Substitutions in a minibinder modelled against a Halieaceae peptidase C39-like protein

The starting design was a 69-residue minibinder that laid two helices against a peptidase C39-like domain-containing protein from Halieaceae, of which the sequence below may be a single domain.

Target sequence: MKPQKQKYLHCPEEGQYGDCYRTCLACLLDLDRDDVPHFVDTMDPGEWERSVQPRVDAWLRERGFVELALPATGDCDLDTILQLISSRGVYTILTGTSATGCNHCVIVGPDRSIHDPGRDNPGIVGPADDGFWWLSVLVPVQMAHQAPARTEEVGL

Starting binder sequence: MSKEEKLEELREKLEELEKLVEEYAEEVEEFKKKVKKAKKKEYKELFKELIKLFAKIADVSKEIRKLLS

The two are predicted to dock like this:
């Protein structure tokens, strides 16, 4: 895990989407943030499922990974779920609503440490705007072209 | 364990993991459909089944990581 900060603040009225998500991917894959595409170009859930997520999935698959996402309702016992995942020694991308009121994601380590890619560490204070907490991990599903030196840092 | 046994176990675990990931993707889509119709009690049971599969995948992935070390 390579801690990094996002480059773009979320300002959709000026045509700029925050890049916390690709930054979390870069941190987990031990890549420079600027080498990971900024996939997010919409906040509409339908367009996300039709365009953003397939592009992320294809990019990860080319690198031998799948993002495994777990939706949990906003009234779930999040701490219990996080403990269940972290006890397996993996990193989690937790998506919800930040203190600034927009959808945001942070990294939860196996020791329950938090890496927030937001410059002011806004954190996660509630479920995302769809009413779910999203917890995702990167799963290695293929041997890399060379011996994979970074699978331990990706989690699953 | 011998080098040959480690390589065979790794191949078996990677094959198992790919199958589980495909199964999980189907289960998430079914979960999303069912949760729209479910009451809170029904949701908790559906979620328990989903998280069990998620956890199994995490366990297999951890075993693969150990074999690669």
């Amino acid at each position: 895990m390579k801690p990094q900060k996002q480059k773009y603040l979320h300002c959709p009225e000026e045509g700029q989407y925050g890049d916390c998500y690709r930054t979390c991917l870069a941190c987990l894959l031990d890549l420079d943030r600027d080498d990971v595409p900024h996939f997010v170009d919409t906040m509409d859930p339908g367009e996300w499922e039709r365009s953003v997520q397939p592009r992320v999935d294809a990019w990860l698959r080319e690198r031998g990974f799948v993002e495994l996402a777990l939706p949990a309702t906003g009234d779930c016992d999040l701490d219990t779920i996080l403990q269940l995942i972290s006890s397996r020694g993996v990193y989690t991308i937790l998506t919800g609503t930040s203190a600034t009121g927009c959808n945001h994601c942070v990294i939860v380590g196996p020791d329950r440490s938090i890496h927030d890619p937001g410059r002011d560490n806004p954190g996660i204070v509630g479920p995302a705007d769809d009413g779910f907490w999203w917890l995702s991990v990167l799963v290695p599903v293929q041997m890399a072209h060379q011996a994979p030196a970074r699978t331990e840092e990706v989690g699953l | 364990m011998s080098k040959e046994e480690k390589l065979e176990e790794l191949r078996e675990k990677l094959e198992e993991l790919e199958k589980l990931v495909e199964e999980y993707a189907e289960e998430v889509e079914e979960f999303k459909k069912k949760v729209k119709k479910a009451k809170k009690k029904e949701y908790k049971e559906l979620f328990k089944e989903l998280i069990k599969l998620f956890a199994k995948i995490a366990d297999v992935s951890k075993e693969i990581r150990k074999l690669l070390s």

The binder's first helix ran along target Met143, Val141, Val139, Val66, Leu68, Ala69 and Pro71. Its second helix covered a nonpolar patch, formed by target strand residues Leu68, Leu70 and Val137 and helix residues Ile81, Leu84 and Ile85. Salt bridges reached target Glu49, Arg61, Asp75 and Arg88. All structures and effects on binding described here were computational judgements of a predicted interface, not measurements. Each candidate was made from the current lead, initially the starting design, and compared with it.

1. L17F and F47L were made together. Binder Leu17 had rested on target Val139 and Val141, and binder Phe47 on target Leu70, Ala72 and Ile81. For this variant, predicted binding persisted essentially unchanged, and neither substitution was kept. Phe17 added target Val66, whereas Leu47 held only Ile81. Both positions stayed hydrophobic, which may explain the tolerance.

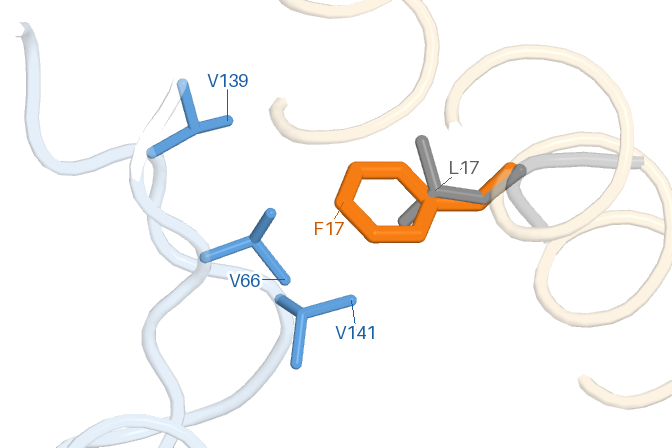
L17F near target Val66, Val139 and Val141, with the old binder laid onto the new pose, the old side chain gray, the new one orange and target residues blue. These views use one predicted model apiece and draw its polar contacts as dashes; the description keeps to bonds found in a majority of the models.

2. L50Q and L68I altered binder Leu50, which lay against target Leu70 and Pro71, and binder Leu68, which grazed target Met143. With both in place, the binder was predicted to underperform the current lead, and they were dropped. No reliable pose emerged, so new contacts could not be read. A polar amide may suit that nonpolar surface poorly, but the two effects were not separated.

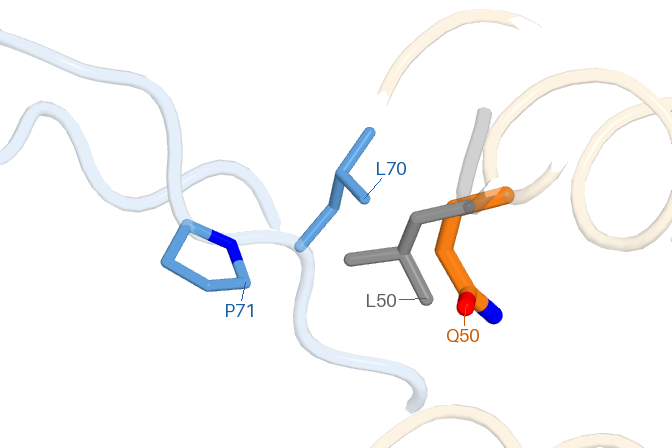
L50Q with target Leu70 and Pro71.

3. I57M replaced a second-helix isoleucine that touched target Leu68 and Val139. The computed verdict was neutral for binding, and Ile57 stayed. Methionine retained only target Leu68, while binder Leu17 and Ile64 picked up target Pro140. The nonpolar contacts seemed to be redistributed without net benefit.

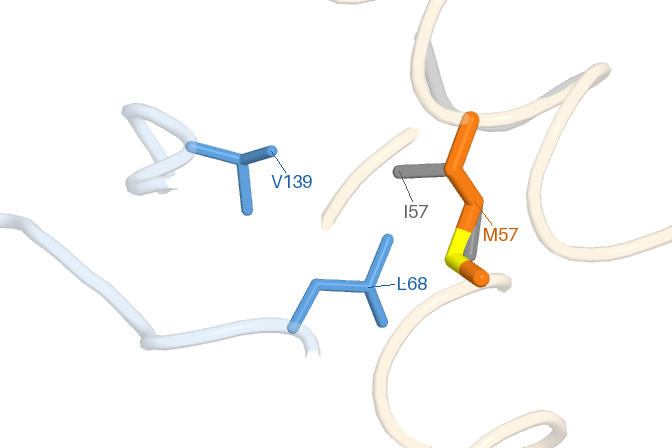
I57M with target Leu68 and Val139.

4. A55L enlarged a second-helix alanine that only just reached target Leu84 and Arg88. With this substitution, predicted binding went up sharply, and the candidate became the current lead. Leu55 nestled against target Leu84, Ile85 and Arg88. It probably filled space that a methyl group had left open, burying more of the target helix's nonpolar face.

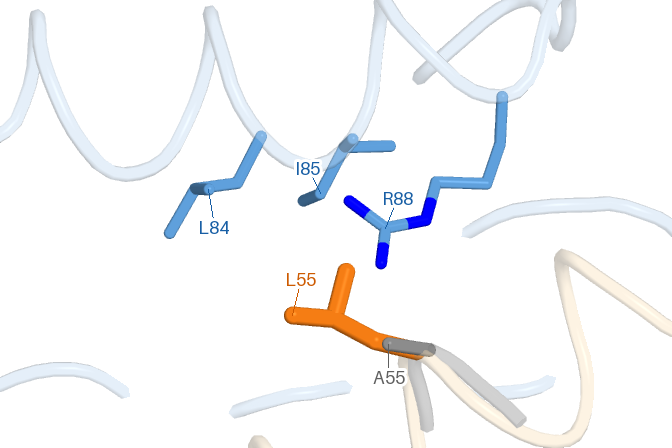
A55L with target Leu84, Ile85 and Arg88.

5. F54W changed the binder phenylalanine seated among target Leu68, Leu70, Ile85 and Val137. Once it was made, the modelled interaction was severely undermined, and Phe54 was retained. Tryptophan kept those partners and added a hydrogen bond to the target Leu68 backbone, but binder Leu14 lost target Met143. The larger ring may have fitted poorly and shifted the binder.

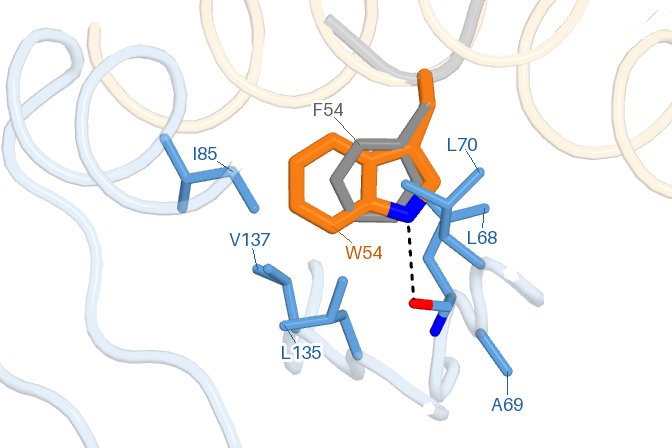
F54W with target Leu68, Leu70, Ile85 and Val137.

6. E9K reversed the charge of binder Glu9, a first-helix residue with no consistent target contact. For this variant, predicted binding stayed about the same, and the lead stood. Lys9 likewise found no steady partner, which probably made its charge unimportant. Elsewhere, binder Val28 gained target Pro71 and binder Lys40 lost its salt bridge to target Asp75.

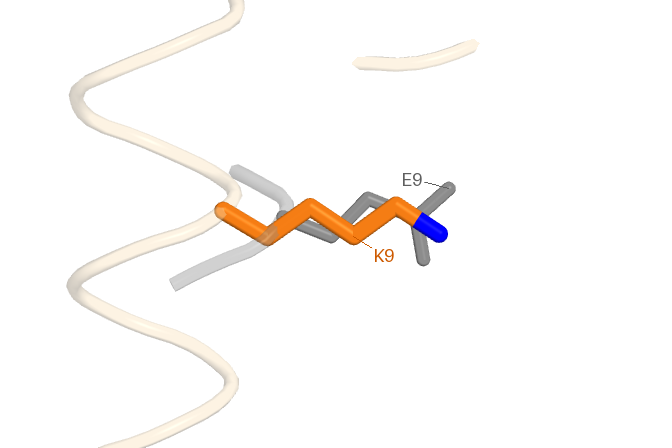
E9K, with no target residue close enough to be drawn.

7. F47Y added a hydroxyl to the binder ring that contacted target Leu70, Ala72 and Ile81. With it in place, the binder appeared in the prediction to fall far short of the current lead, and it was discarded. Tyr47 hydrogen-bonded to the target Pro71 backbone and reached Cys76 but left Leu70, and binder Leu17, Val21 and Tyr43 each lost a contact. Accommodating the hydroxyl may have pulled the ring from its hydrophobic seat.

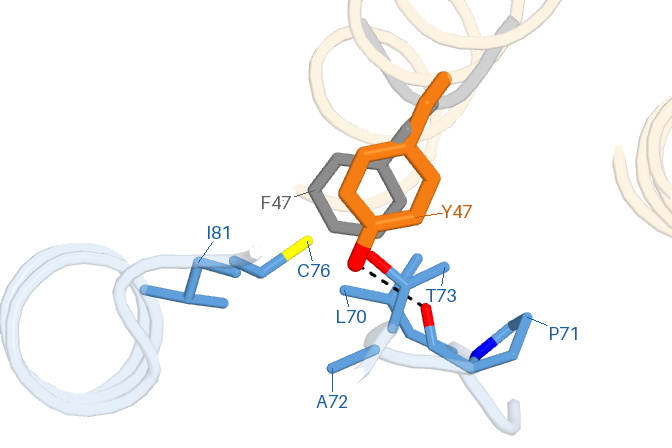
F47Y with target Leu70, Pro71, Ala72, Cys76 and Ile81.

8. F54H put a smaller, more polar ring in place of binder Phe54, the partner of target Leu68, Leu70, Ile85 and Val137. The substitution was predicted to be strongly destabilizing for binding and was not kept. His54 touched only target Leu68. Together with the tryptophan result, this suggested a pocket matched to the size and nonpolar character of phenylalanine.

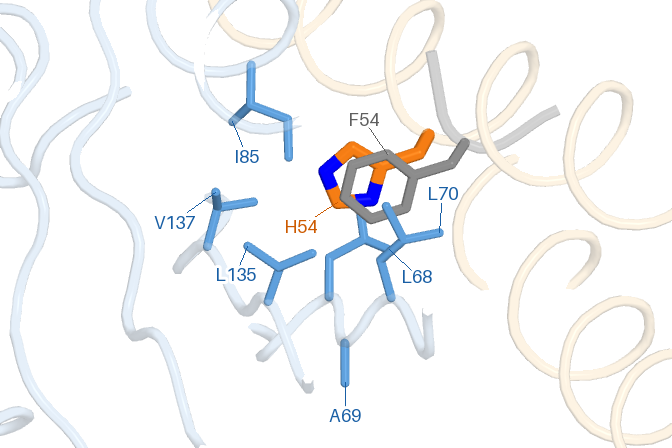
F54H with target Leu68, Leu70, Ile85 and Val137.

9. Y43R replaced a second-helix tyrosine that leaned on target Thr73 and hydrogen-bonded to it. When it was applied, computed binding went up, and this candidate became the current lead. Arg43 formed a salt bridge with target Asp75, which binder Lys40 released, while binder Val28 gained target Pro71 and binder Phe47 gained target Cys76. Arginine may have been better placed to pair with the acidic loop residue.

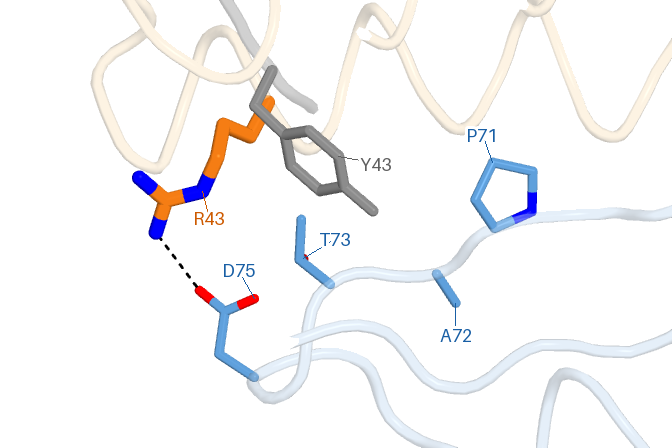
Y43R with target Thr73 and Asp75.

10. L50F introduced an aromatic ring where binder Leu50 met target Leu70 and Pro71. The predicted interaction was weakened, so leucine stayed. Phe50 touched the same two residues, and the contacts did not explain the decline.

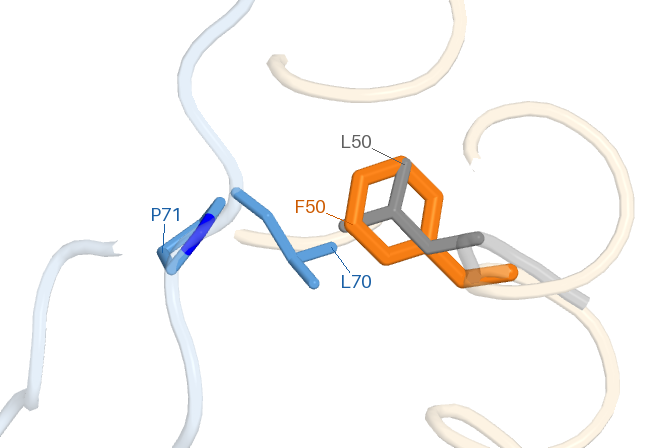
L50F with target Leu70 and Pro71.

11. E18I removed the first-helix glutamate that formed a salt bridge with target Arg61. For this variant, binding was expected to remain much as it was, and Glu18 was kept. Ile18 settled against target Val141 instead, so a nonpolar contact may have offset the lost ion pair.

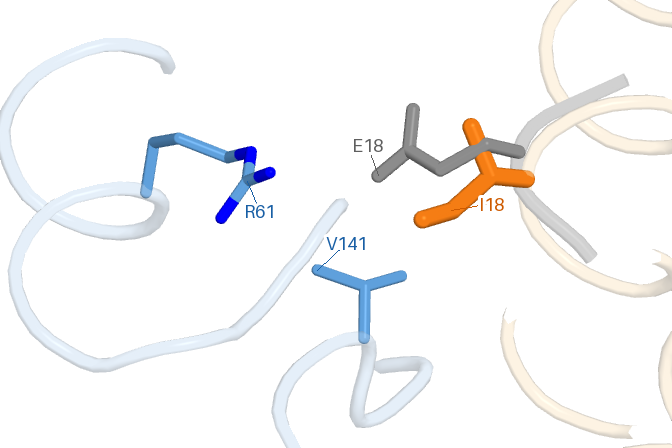
E18I with target Arg61 and Val141.

12. L55R placed a charge where binder Leu55 contacted target Leu84, Ile85 and Arg88. With arginine there, the binder was predicted to underperform the current lead by a wide margin, and the candidate was set aside. Arg55 kept target Leu84, lost Ile85 and sat close to Arg88, which binder Ala58 no longer touched. Like-charge repulsion and poorer packing probably both contributed.

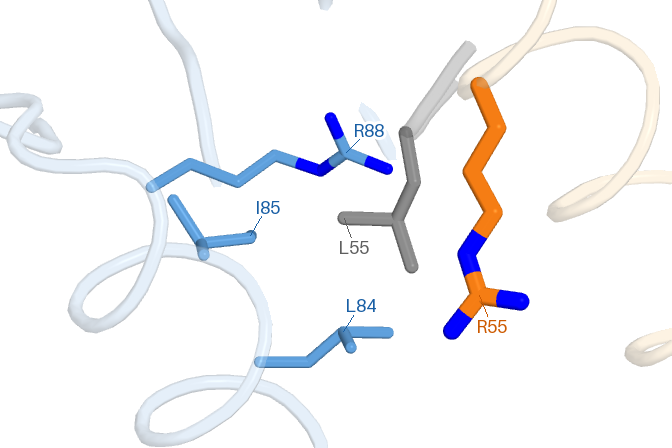
L55R with target Leu84, Ile85 and Arg88.

13. F31Y and L50K changed binder Phe31, which rested on target Pro71, and binder Leu50, which covered target Leu70 and Pro71. The computed verdict was strongly destabilizing for binding, and neither was carried forward. Tyr31 stayed on the proline, but Lys50 only brushed target Leu70. Lost nonpolar packing at position 50 was a plausible cause, although the added hydroxyl could not be excluded.

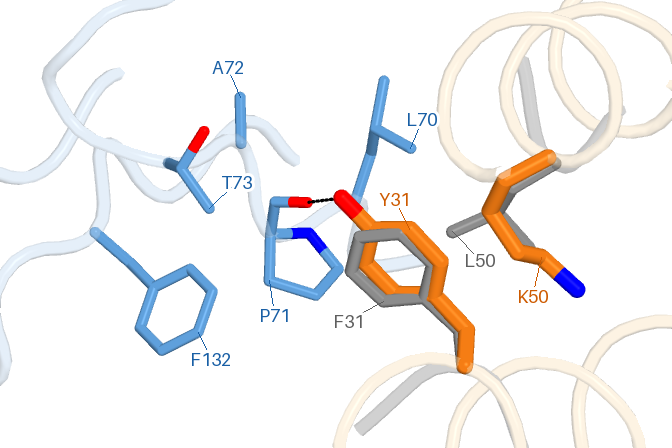
F31Y and L50K with target Leu70, Pro71 and Phe132.

14. K32H and L50R replaced binder Lys32, then in marginal contact with target Trp134, and binder Leu50, the partner of target Leu70 and Pro71. With the pair applied, predicted binding went down, and the lead stood. His32 packed against target Pro71 and Trp134, Arg50 kept only Leu70, and binder Arg43 lost its salt bridge to target Asp75. Neither substitution was isolated, but the result again suggested that leucine suited position 50 best.

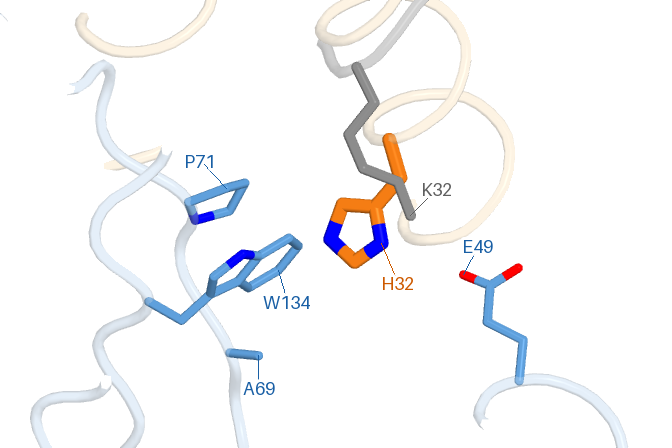
K32H with target Pro71 and Trp134.

15. L17Y and R65I altered binder Leu17, which lay on target Val139 and Val141, and binder Arg65, which skimmed target Val90. Once both were made, the modelled interaction was greatly weakened, and both were dropped. Tyr17 kept its valines and Ile65 reached target Pro140, but binder Leu14 lost target Val141 and binder Glu18 its salt bridge to target Arg61. Phenylalanine had been tolerated at position 17 in candidate 1, so the hydroxyl or the removal of Arg65 seemed likelier causes than the ring.

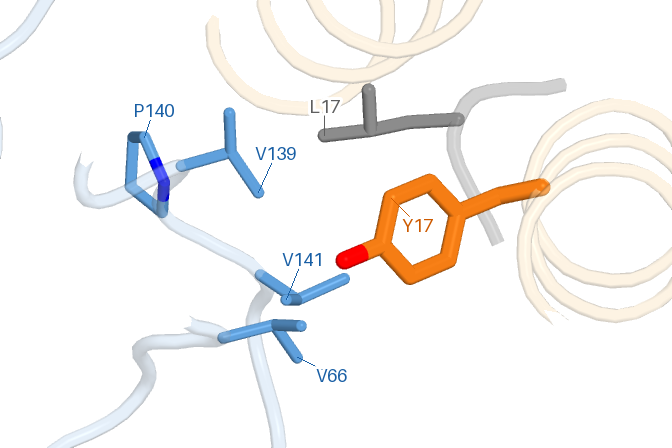
L17Y with target Val139 and Val141.

16. F47Y was tried in the Arg43 background, where binder Phe47 touched target Leu70, Ala72, Cys76 and Ile81. For this variant, predicted binding deteriorated sharply, and Phe47 remained. Tyr47 hydrogen-bonded to the target Thr73 backbone but left both Leu70 and Ile81. As in candidate 7, a hydrogen bond apparently failed to repay lost hydrophobic packing.

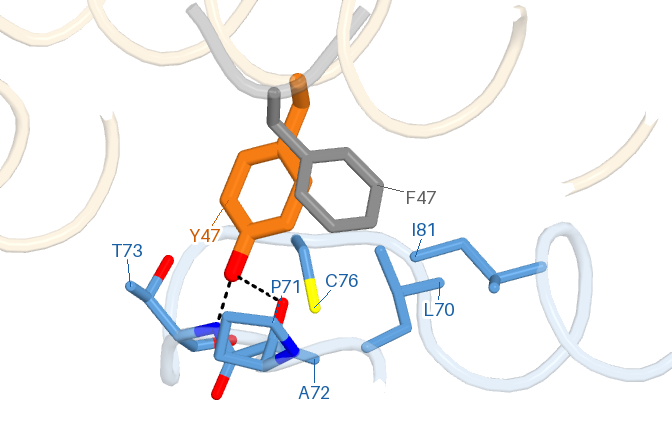
F47Y with target Leu70, Ala72, Thr73, Cys76 and Ile81.

17. L55A restored the original alanine where binder Leu55 engaged target Leu84, Ile85 and Arg88. With it in place, the binder was predicted to trail the current lead badly, and leucine was kept. Ala55 made only a backbone hydrogen bond to target Arg88. This mirrored candidate 4 and supported the inference that the site needed nonpolar bulk.

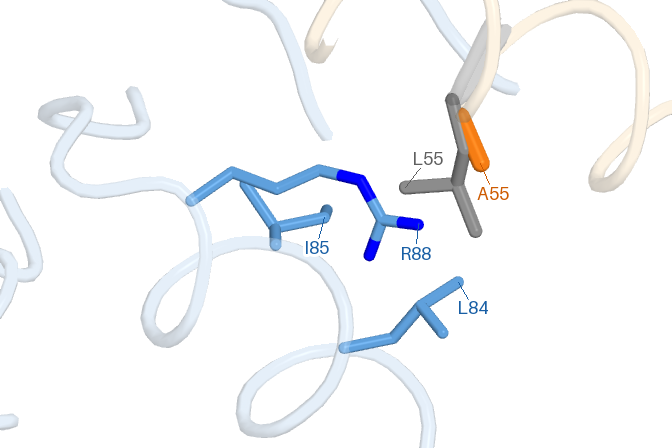
L55A with target Leu84, Ile85 and Arg88.

18. A58V and L68M changed binder Ala58, which touched target Arg88, and binder Leu68, which had no stable target contact. The pair was predicted to be stabilizing for binding, and the candidate became the current lead. Val58 reached target Val90 as well as Arg88, and Met68 lay against target Met143. Binder Lys62 and Arg65 gained hydrogen bonds to the backbones of target Arg88 and Leu138, respectively. The end of the second helix seemed better seated, though neither substitution could be credited alone.

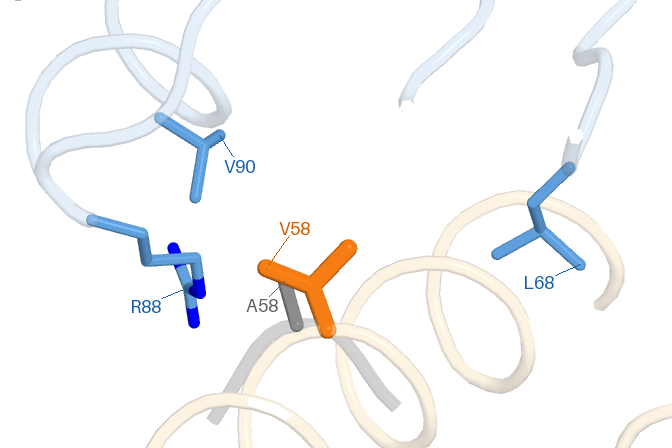
A58V with target Arg88 and Val90.

19. F47L, on its own, shortened the binder side chain that contacted target Leu70, Ala72 and Ile81. When it was applied, computed binding stayed about level, and the lead was unchanged. Leu47 touched only target Ala72. Since leucine also lost contacts, lost packing alone could not explain the tyrosine results, and the hydroxyl itself was probably unwelcome.

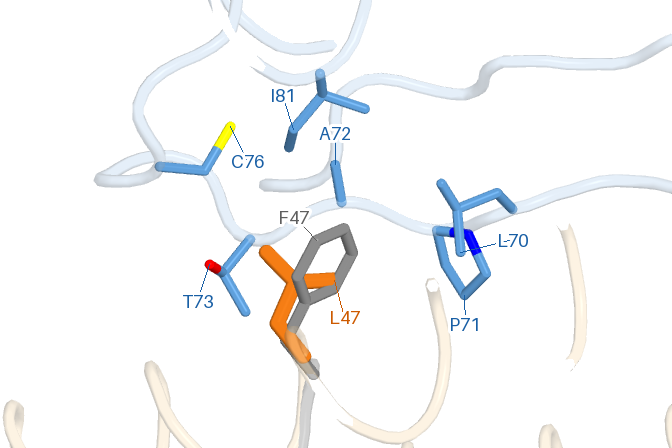
F47L with target Leu70, Ala72 and Ile81.

The best design overall was candidate 18, carrying Y43R, A55L, A58V and L68M. Its interface was modelled with confidence, and it was predicted to bind far better than the starting design.

Final binder sequence: MSKEEKLEELREKLEELEKLVEEYAEEVEEFKKKVKKAKKKERKELFKELIKLFLKIVDVSKEIRKLMS

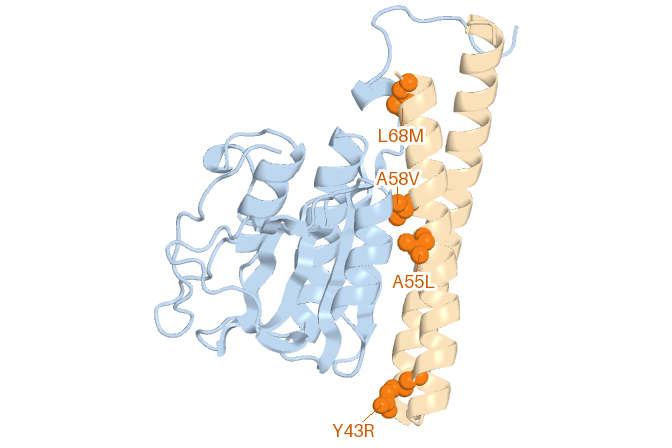
The whole final complex, with the target pale blue, the binder pale orange and side chains that differ from the start shown as orange spheres.

Overall, the predictions favored closely fitted nonpolar side chains along the binder's second helix: phenylalanine at 54 among target Leu68, Leu70, Ile85 and Val137, leucine at 55 against target Leu84, Ile85 and Arg88, leucine at 50 over target Leu70 and Pro71, and phenylalanine or leucine at 47. Around this core, they favored arginine at 43 facing target Asp75, and valine at 58 together with methionine at 68. Binder positions 9, 18 and 57 tolerated the substitutions tried.

The predictions argued against tyrosine at 47, tryptophan or histidine at 54, and alanine or arginine at 55. They also disfavored phenylalanine at 50 and, less certainly because they were tested only in pairs, polar or charged residues there. Within the core, a new hydrogen bond did not make up for a side chain of unsuitable size or polarity.